# Tuning a nanobody against an ArsR-type helix-turn-helix protein

The target, an HTH arsR-type domain-containing protein: MEIDFAKGSLILKAIADPTRICIVHILSCDEMCVCDLQEYFKLTQPTLSHHLGQLKAVGVVTSRREGKWMYYSINRDVVKFLTGFLDSVFLPGSECLCRTLETFGTGKETSC

The starting nanobody: EVQLVESGGGLVQAGGSLRLSCVASGITLADNMNAWYRQPPGNERDWVATIDDGATIYADSVKGRFTVSRDNAKNTLYLQMNSLEPEDTATYYCWDSEEEIWGQGTLVTVSS

Modelled complex:
Amino acid sequence: MEIDFAKGSLILKAIADPTRICIVHILSCDEMCVCDLQEYFKLTQPTLSHHLGQLKAVGVVTSRREGKWMYYSINRDVVKFLTGFLDSVFLPGSECLCRTLETFGTGKETSC
Amino acid sequence: EVQLVESGGGLVQAGGSLRLSCVASGITLADNMNAWYRQPPGNERDWVATIDDGATIYADSVKGRFTVSRDNAKNTLYLQMNSLEPEDTATYYCWDSEEEIWGQGTLVTVSS
Repeated sequence: MEIDFAKGSLILKAIADPTRICIVHILSCDEMCVCDLQEYFKLTQPTLSHHLGQLKAVGVVTSRREGKWMYYSINRDVVKFLTGFLDSVFLPGSECLCRTLETFGTGKETSC
Repeated sequence: EVQLVESGGGLVQAGGSLRLSCVASGITLADNMNAWYRQPPGNERDWVATIDDGATIYADSVKGRFTVSRDNAKNTLYLQMNSLEPEDTATYYCWDSEEEIWGQGTLVTVSS
């Protein structure tokens, strides 16, 4: 099972911000509209919407419309991908690149 | 001056294909995360696809039908849209994460 370094990196870059990681934490508890989410931050609504856009751009959050309200929630499939990705990167078993690179010089190629 | 200029929109029959382009000036797309968004008539702008350093992520509604790519030599972002459906009718915008700017948009109309 090959580690998708590119996809994992892309998701990590999107949440590597104090505001955005706090948004992810709050939305992991329950879905919220922008107005309710805004109560946790000293941010304008356009600024908060910008952060949500960054998270949507990698699929970490999803949105749905209910009447005039837009609700945001965590994409559990992406979260599952990310936790598995981190486990693979930090706690490698038989999938470690160093083990596949032991065949160096045999024509087998493994790289990031 | 930083600009993003979308093109390639038009009228297309359901099941058809269309390729959108976004040419950037004043910034280098390859340094940043780039995305396509779309705004259906009377609705909010929704995320479609993202590319950064070759990694791509798609909204569920377009996965398998749309492909985002980037030509770094031409500083151009592309969106290949296949198997188009009437629900894909929208104004499509390209977006760059660092400058937080939008293009003027290009209209795609999918007729049934």

The site is mostly helical. One target helix presents Leu10 and Lys13, and another Gly53, Gln54, Lys56, Ala57 and Val58, making a nonpolar patch bordered by positive charges. The nanobody's CDR2 loop spans both helices, while CDR3 and framework residues meet the second.

Residues are numbered sequentially along each chain, not by an antibody scheme. All structures and effects on binding here are computed predictions, not laboratory measurements. Each mutant is compared with the parent, the best design up to that point.

1. In CDR2, Thr50 hydrogen-bonds to the backbone of target Ala57, and Ile57 rests against target Leu10, Ile11 and Val58. What is the net effect of T50S/I57N? A predicted loss in binding, with no reliable pose. Putting polar asparagine on a nonpolar patch is a plausible cause, though this pair alone cannot separate the mutations.

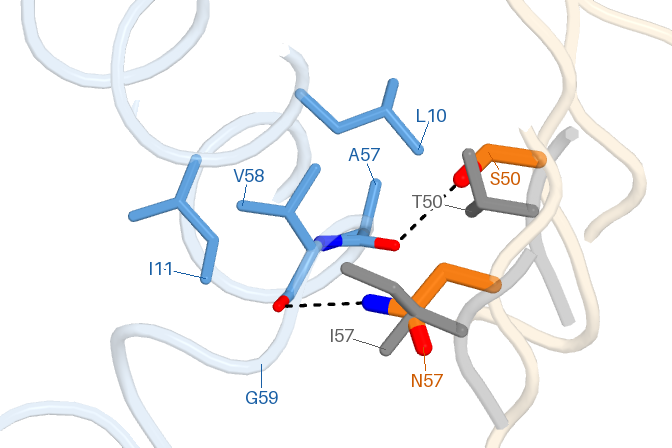
T50S/I57N near target Leu10, Ile11, Ala57 and Val58, with old side chains gray, new ones orange and target residues blue. Only one of the repeated predictions is pictured each time, with dashes for its possible hydrogen bonds; only those that persist from model to model count as bonds in the text.

2. Binder Ala55 touches target Ala6 and Leu10, while Glu100 in CDR3 hydrogen-bonds to target His50. Does A55E/E100R reduce binding? Yes, the prediction is weaker and the pose uncertain. Glutamate may be a poor match for nonpolar neighbors, and arginine may be unwelcome at an already positive site.

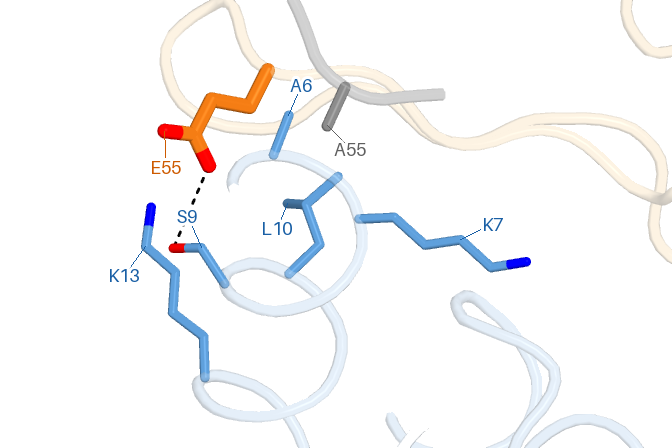
A55E beside target Ala6, Leu10 and Lys13.

3. Binder Asp53 only grazes target Lys13, whereas binder Ile57 sits on the nonpolar patch. Does D53E/I57F hold the target more tightly? Seemingly not; its modelled grip loosens. No dependable pose emerges, but a rigid phenyl ring may not fit where isoleucine does.

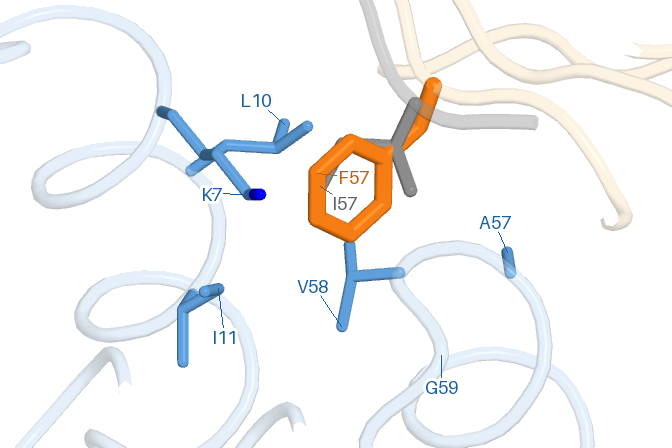
I57F among target Leu10, Ile11 and Val58.

4. Binder Thr50 bonds to the target backbone, and Asp52, also in CDR2, touches target Leu10 and forms a salt bridge with Lys13. Does T50N/D52S make the binder less effective? Yes, it is predicted to be less effective and cannot be placed with confidence. Serine removes the bridge's negative charge, and asparagine may be too long for the backbone bond.

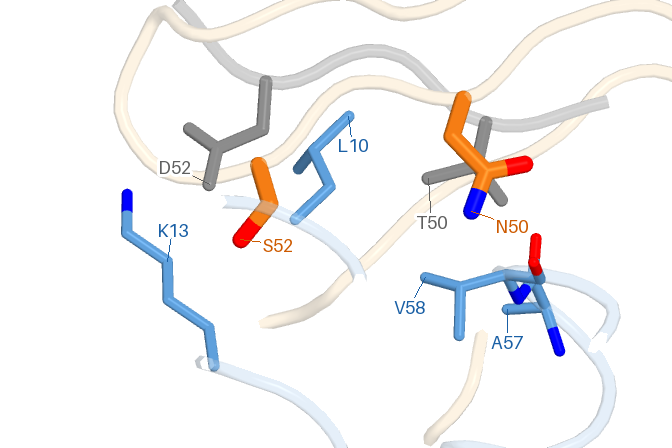
T50N/D52S facing target Leu10, Lys13 and Ala57.

5. Binder Thr50 both touches and hydrogen-bonds to target Ala57, while binder Asp53 lies at the fringe. Does T50G/D53Y damage the interface? Yes, binding is expected to suffer. The pose is unresolved, but glycine gives up a hydroxyl and adds flexibility, and tyrosine adds bulk; either could hurt.

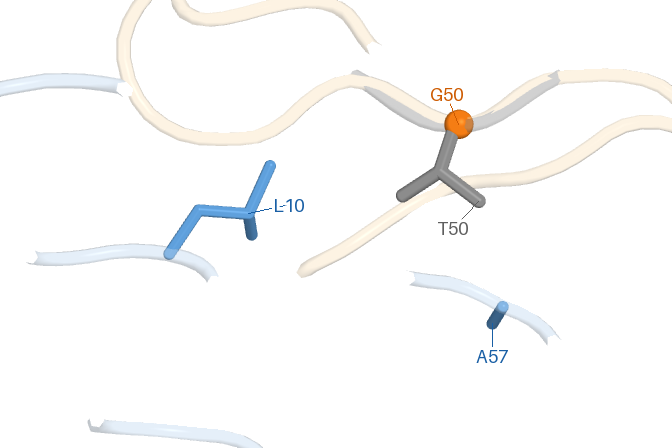
T50G laid onto the parent's pose, near target Leu10 and Ala57.

6. Binder Asp52 pairs with target Lys13, and Ser97 in CDR3 brushes target Gln54. Would swapping in D52N/S97T be an upgrade? No, a predicted downgrade, without a trustworthy pose. Asparagine keeps aspartate's shape but not its charge, so the salt bridge may matter to this parent.

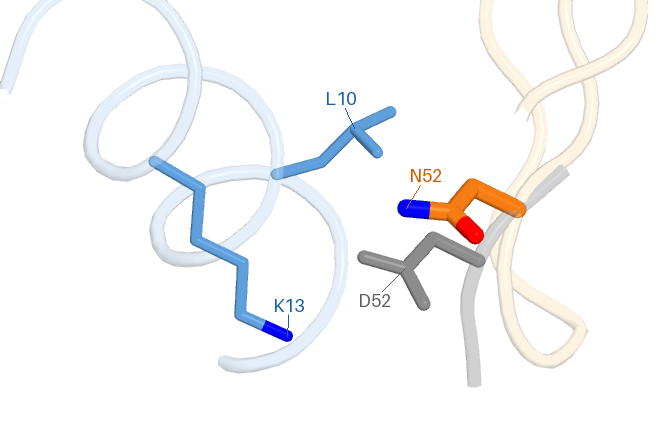
D52N next to target Leu10 and Lys13.

7. D52E/S97I lengthens the binder's partner for target Lys13 and puts a branched hydrocarbon near target Gln54. What is the net effect? A computed loss in binding, with the placement unclear. Keeping the charge is evidently not enough for this pair: the extra length or the isoleucine could be at fault.

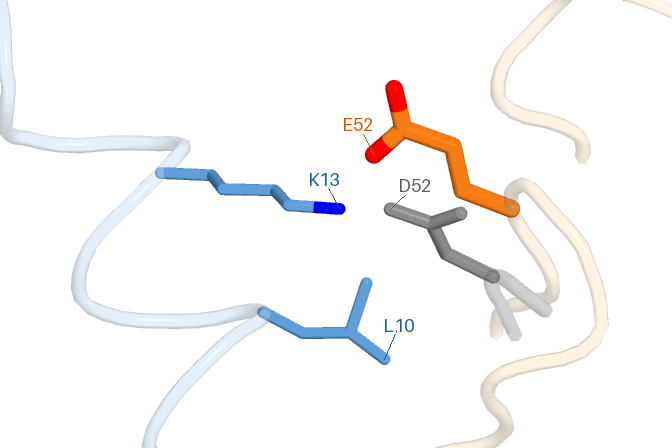
D52E next to target Leu10 and Lys13.

8. Binder Thr50, Asp52 and Ser97 face target Ala57, Lys13 and Gln54, respectively. Does T50F/D52I/S97R reduce binding? Yes, according to the model, which finds no convincing pose. Phenylalanine lacks the hydroxyl and isoleucine the charge, so two polar anchors are probably lost at once.

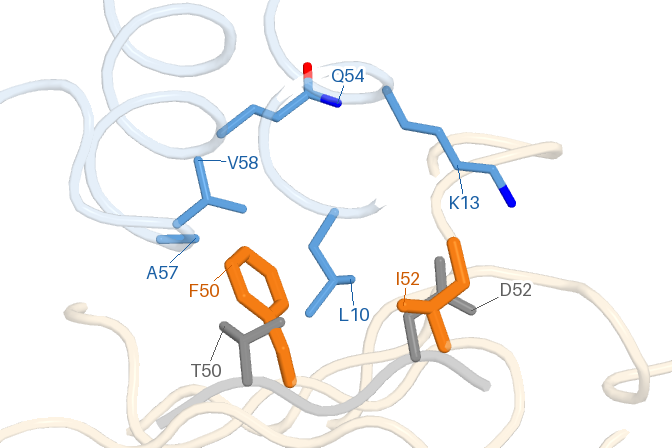
T50F/D52I near target Leu10, Lys13, Gln54 and Ala57.

9. Binder Ala55 offers a methyl group to target Ala6 and Leu10, and binder Glu100 bonds to target His50. Does A55L/E100N hold on more tightly? Seemingly yes, by a large predicted margin, and it becomes the parent. Leu55 meets the same two residues, while Asn100 hardly reaches His50. Binder Met33 gains contact with target Gln54, and binder Tyr37 bonds to the backbone of target Ala57. Leucine probably buries more nonpolar surface, though either mutation could contribute.

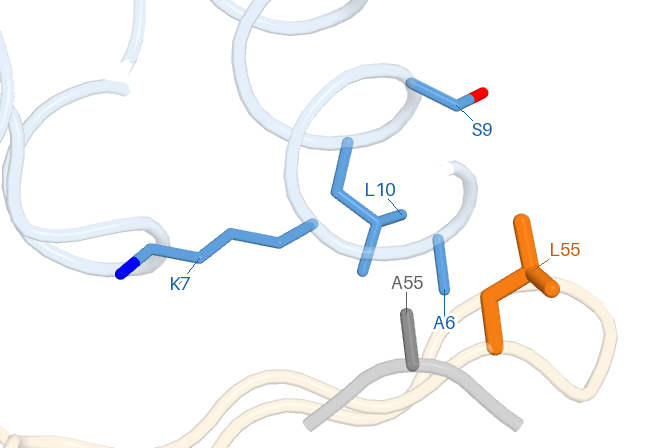
A55L against target Ala6 and Leu10.

10. Binder Thr50 still hydrogen-bonds to the backbone of target Ala57. Does T50S make the binder less effective? No, it is predicted to be more effective and is carried forward. Serine keeps the bond, and binder Tyr37 now leans on target Lys56. Dropping threonine's methyl may let the surfaces settle closer. This also points to I57N as the problem in mutant 1, although the parent differs.

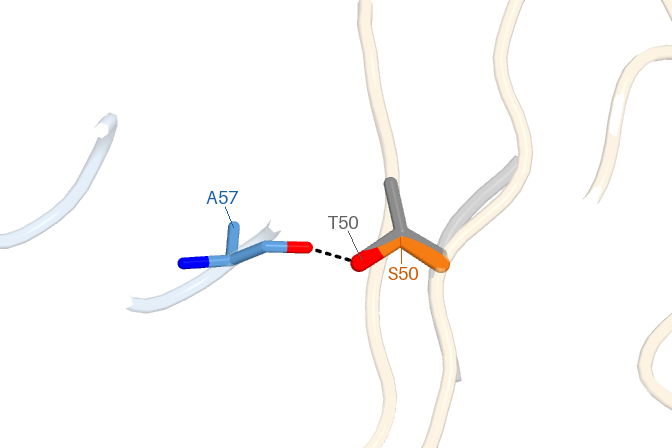
T50S opposite target Ala57.

11. Asn34 in CDR1 has no steady target contact, binder Asp52 pairs with target Lys13, and Trp95 in CDR3 lies on target Gly53 and Ala57. Does N34T/D52G/W95Y damage the interface? No, predicted binding benefits, making this the parent. The pose shifts: Tyr95 lies against target Lys56 and Ala57, Gly52 skims target Leu10, and Thr34 makes no steady contact. Binder Tyr37 bonds to the Lys56 backbone, binder Trp47 leaves Ala57 and gains target Lys7 and Val78, and binder Glu44 stops packing against target Arg65. A smaller ring and a more flexible loop may allow this reseating, but no single mutation can take the credit.

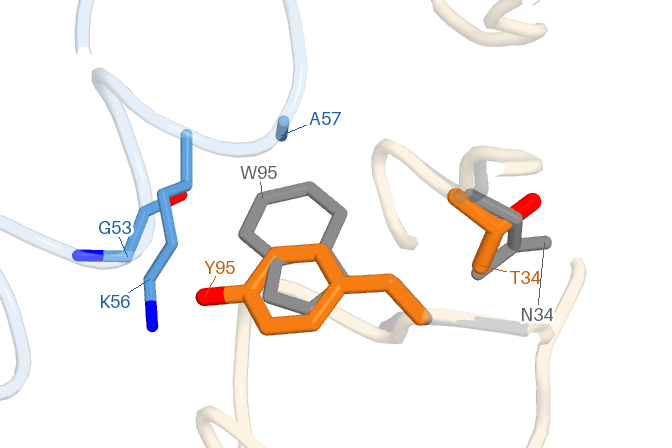
W95Y and N34T with target Gly53, Lys56 and Ala57, the old binder laid onto the new pose.

12. Binder Leu55 covers target Ala6 and Leu10. Would L55V be an upgrade? No, a computed downgrade. Valine touches the same residues, so the contacts alone do not explain it. Its shorter side chain may cover them less fully.

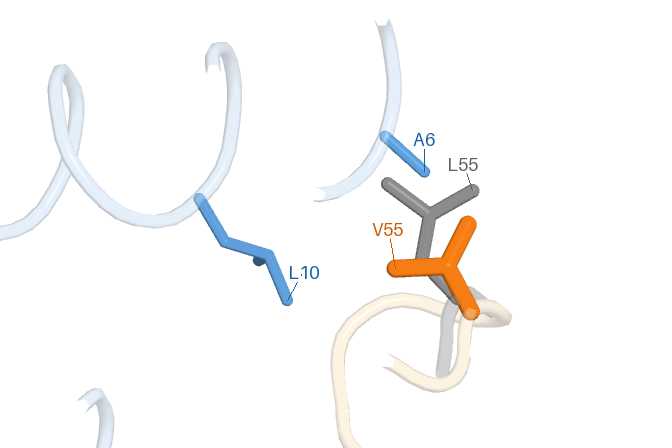
L55V against target Ala6 and Leu10.

13. Binder Tyr95 presses on target Lys56 and Ala57, while binder Ser97 lightly touches the same helix. What is the net effect of Y95G/S97A? A large predicted loss, with no reliable pose. Removing the whole ring probably leaves a cavity, a likelier cause than the small change at 97.

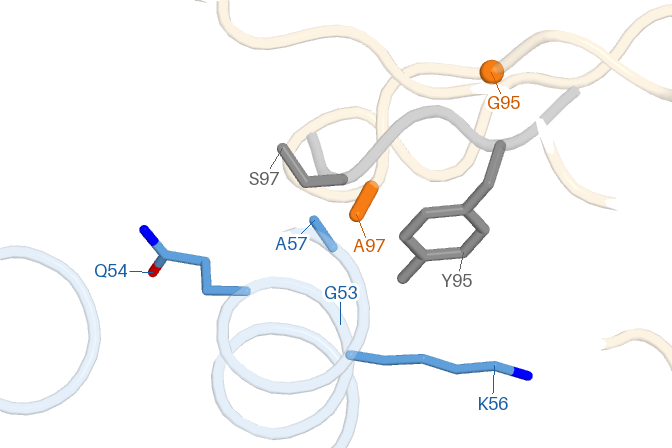
Y95G/S97A over target Gly53, Gln54, Lys56 and Ala57.

14. Binder Asn100 now hydrogen-bonds to target Ser49 and Lys56. Does N100D reduce binding? No, it increases predicted binding and gives the new parent. Asp100 forms a salt bridge with Lys56, while binder Trp102 loses its contact with that lysine. Asparagine and aspartate are nearly the same size, so charge is the likely benefit.

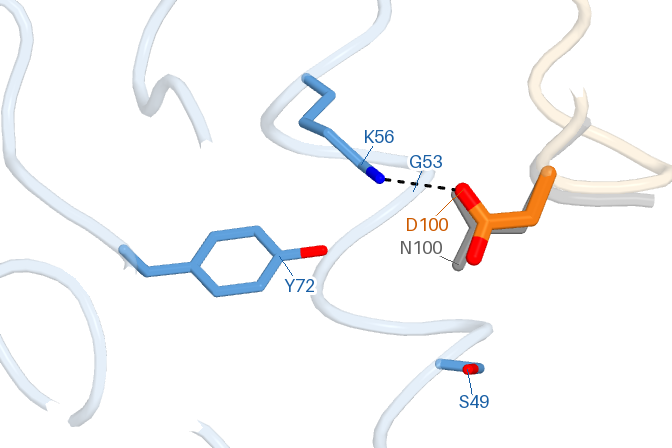
N100D near target Ser49 and Lys56.

15. Binder Ser50 bonds to the backbone of target Ala57, and binder Leu55 rests on target Ala6 and Leu10. Does S50D/L55V hold on more tightly? Seemingly not; its predicted grip loosens greatly. The binder adopts a different pose, with Asp50 bonding to target Thr44 and Thr47, and Val55 grazing target Thr47, His50 and His51. L55V alone costs less, suggesting that the snug spot beside Ala57 tolerates a charge poorly.

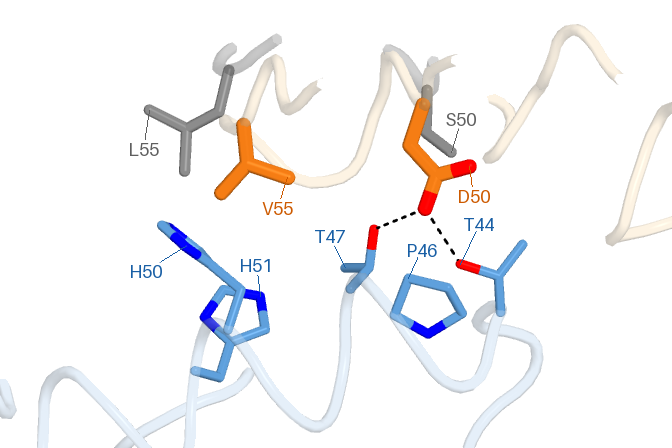
S50D/L55V with target Thr44, Thr47, His50 and His51, the old binder laid onto the new pose.

16. In this parent, binder Asp53 makes the salt bridge to target Lys13 and joins Leu55 in touching target Leu10. Binder Ala59 just reaches target Lys7. Does D53T/L55M/A59V damage the interface? Yes, modelled binding suffers badly, and the pose becomes uncertain. Losing the charge pair is a reasonable suspect, though the other mutations may disturb packing.

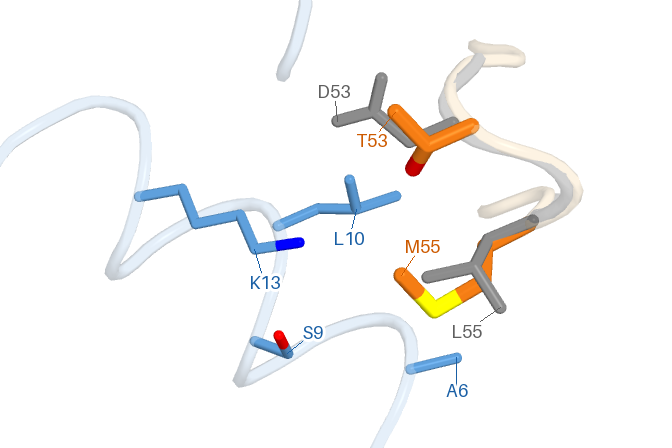
D53T/L55M beside target Ala6, Leu10 and Lys13.

17. Binder Ile57 nestles among target Ala6, Lys7, Leu10 and Val58, with binder Asp53 at target Lys13 and binder Ala59 near Lys7. Would D53K/I57D/A59S be an upgrade? No, a steep predicted downgrade, with no credible pose. Lysine would face another lysine and aspartate would sit against hydrocarbon, both probably costly.

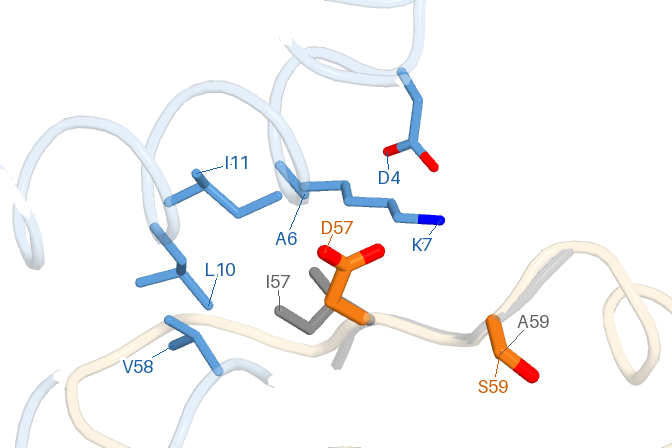
I57D/A59S laid onto the parent's pose, near target Ala6, Lys7, Leu10 and Val58.

18. Binder Tyr95 covers target Lys56 and Ala57, and binder Asp100 pairs with that lysine. What is the net effect of Y95L/D100T? Essentially none is predicted, so the parent stays. Leu95 covers the same residues, while Thr100 touches target Ser49 and makes a backbone hydrogen bond with Lys56. Binder Ala35, Ser97 and Glu98 gain contacts with target Ala57, Gln54 and His50, respectively. These may offset the lost salt bridges, from Asp100 and from binder Glu44 to target Arg64.

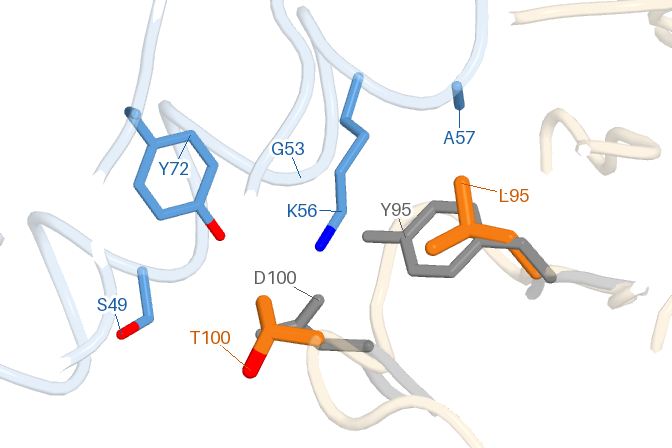
Y95L/D100T facing target Ser49, Lys56 and Ala57.

19. Y95W/D100Q replaces the same two binder residues, the ring and the charge that meet target Lys56. Does it reduce binding? Yes, predicted binding falls sharply. Trp95 touches Lys56 but not target Ala57, Gln100 bonds to the backbone of target Ser49, and binder Trp102 returns to Lys56. The salt bridge disappears here too, and the larger side chains may prevent a compensating fit.

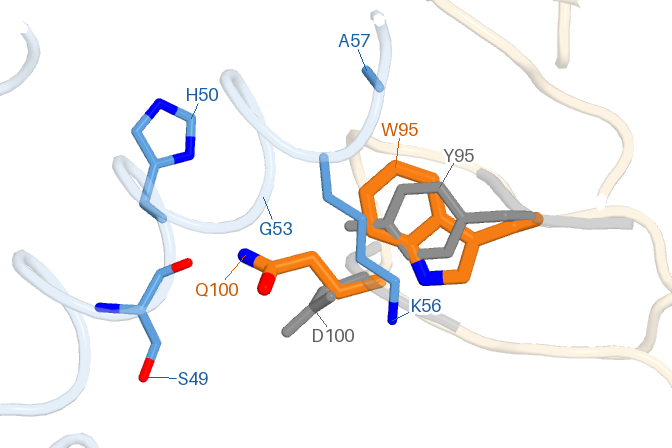
Y95W/D100Q facing target Ser49, Lys56 and Ala57.

The best design is mutant 14, which carries N34T/T50S/D52G/A55L/W95Y/E100D relative to the start. It is predicted to bind far better, with a confidently modelled interface.

Its sequence: EVQLVESGGGLVQAGGSLRLSCVASGITLADNMTAWYRQPPGNERDWVASIGDGLTIYADSVKGRFTVSRDNAKNTLYLQMNSLEPEDTATYYCYDSEEDIWGQGTLVTVSS

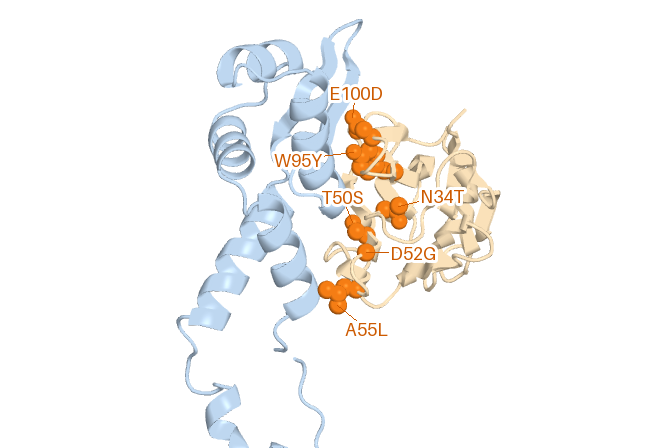
The final complex, with the target pale blue, the binder pale orange and side chains that differ from the start as orange spheres.

For this target, the predictions favor a nonpolar center. Binder Met33, Trp47, Leu55 and Ile57 cover the surface around target Ala6, Leu10 and Val58. Leucine does better than valine at binder position 55, and every mutant replacing Ile57 fares worse, though always alongside other mutations. Binder position 95 seems to need a substantial side chain against target Lys56 and Ala57: tyrosine serves, as does leucine when paired with Thr100.

They also favor hydroxyls that reach the target backbone, from binder Ser50 and Tyr37, and complementary charges around the rim. Binder Asp53, Asp60, Asp100 and Glu44 pair with target Lys13, Lys7, Lys56 and Arg64, respectively, and binder Lys63 with target Asp4. An individual bridge appears replaceable when other contacts make up for it.

On the binder, the predictions argue against bulk or charge at 50, polar groups at 55 and 57, and positive charge facing the target's lysines. Glycine at 50 or 95 and the combination of Trp95 with Gln100 also look best avoided.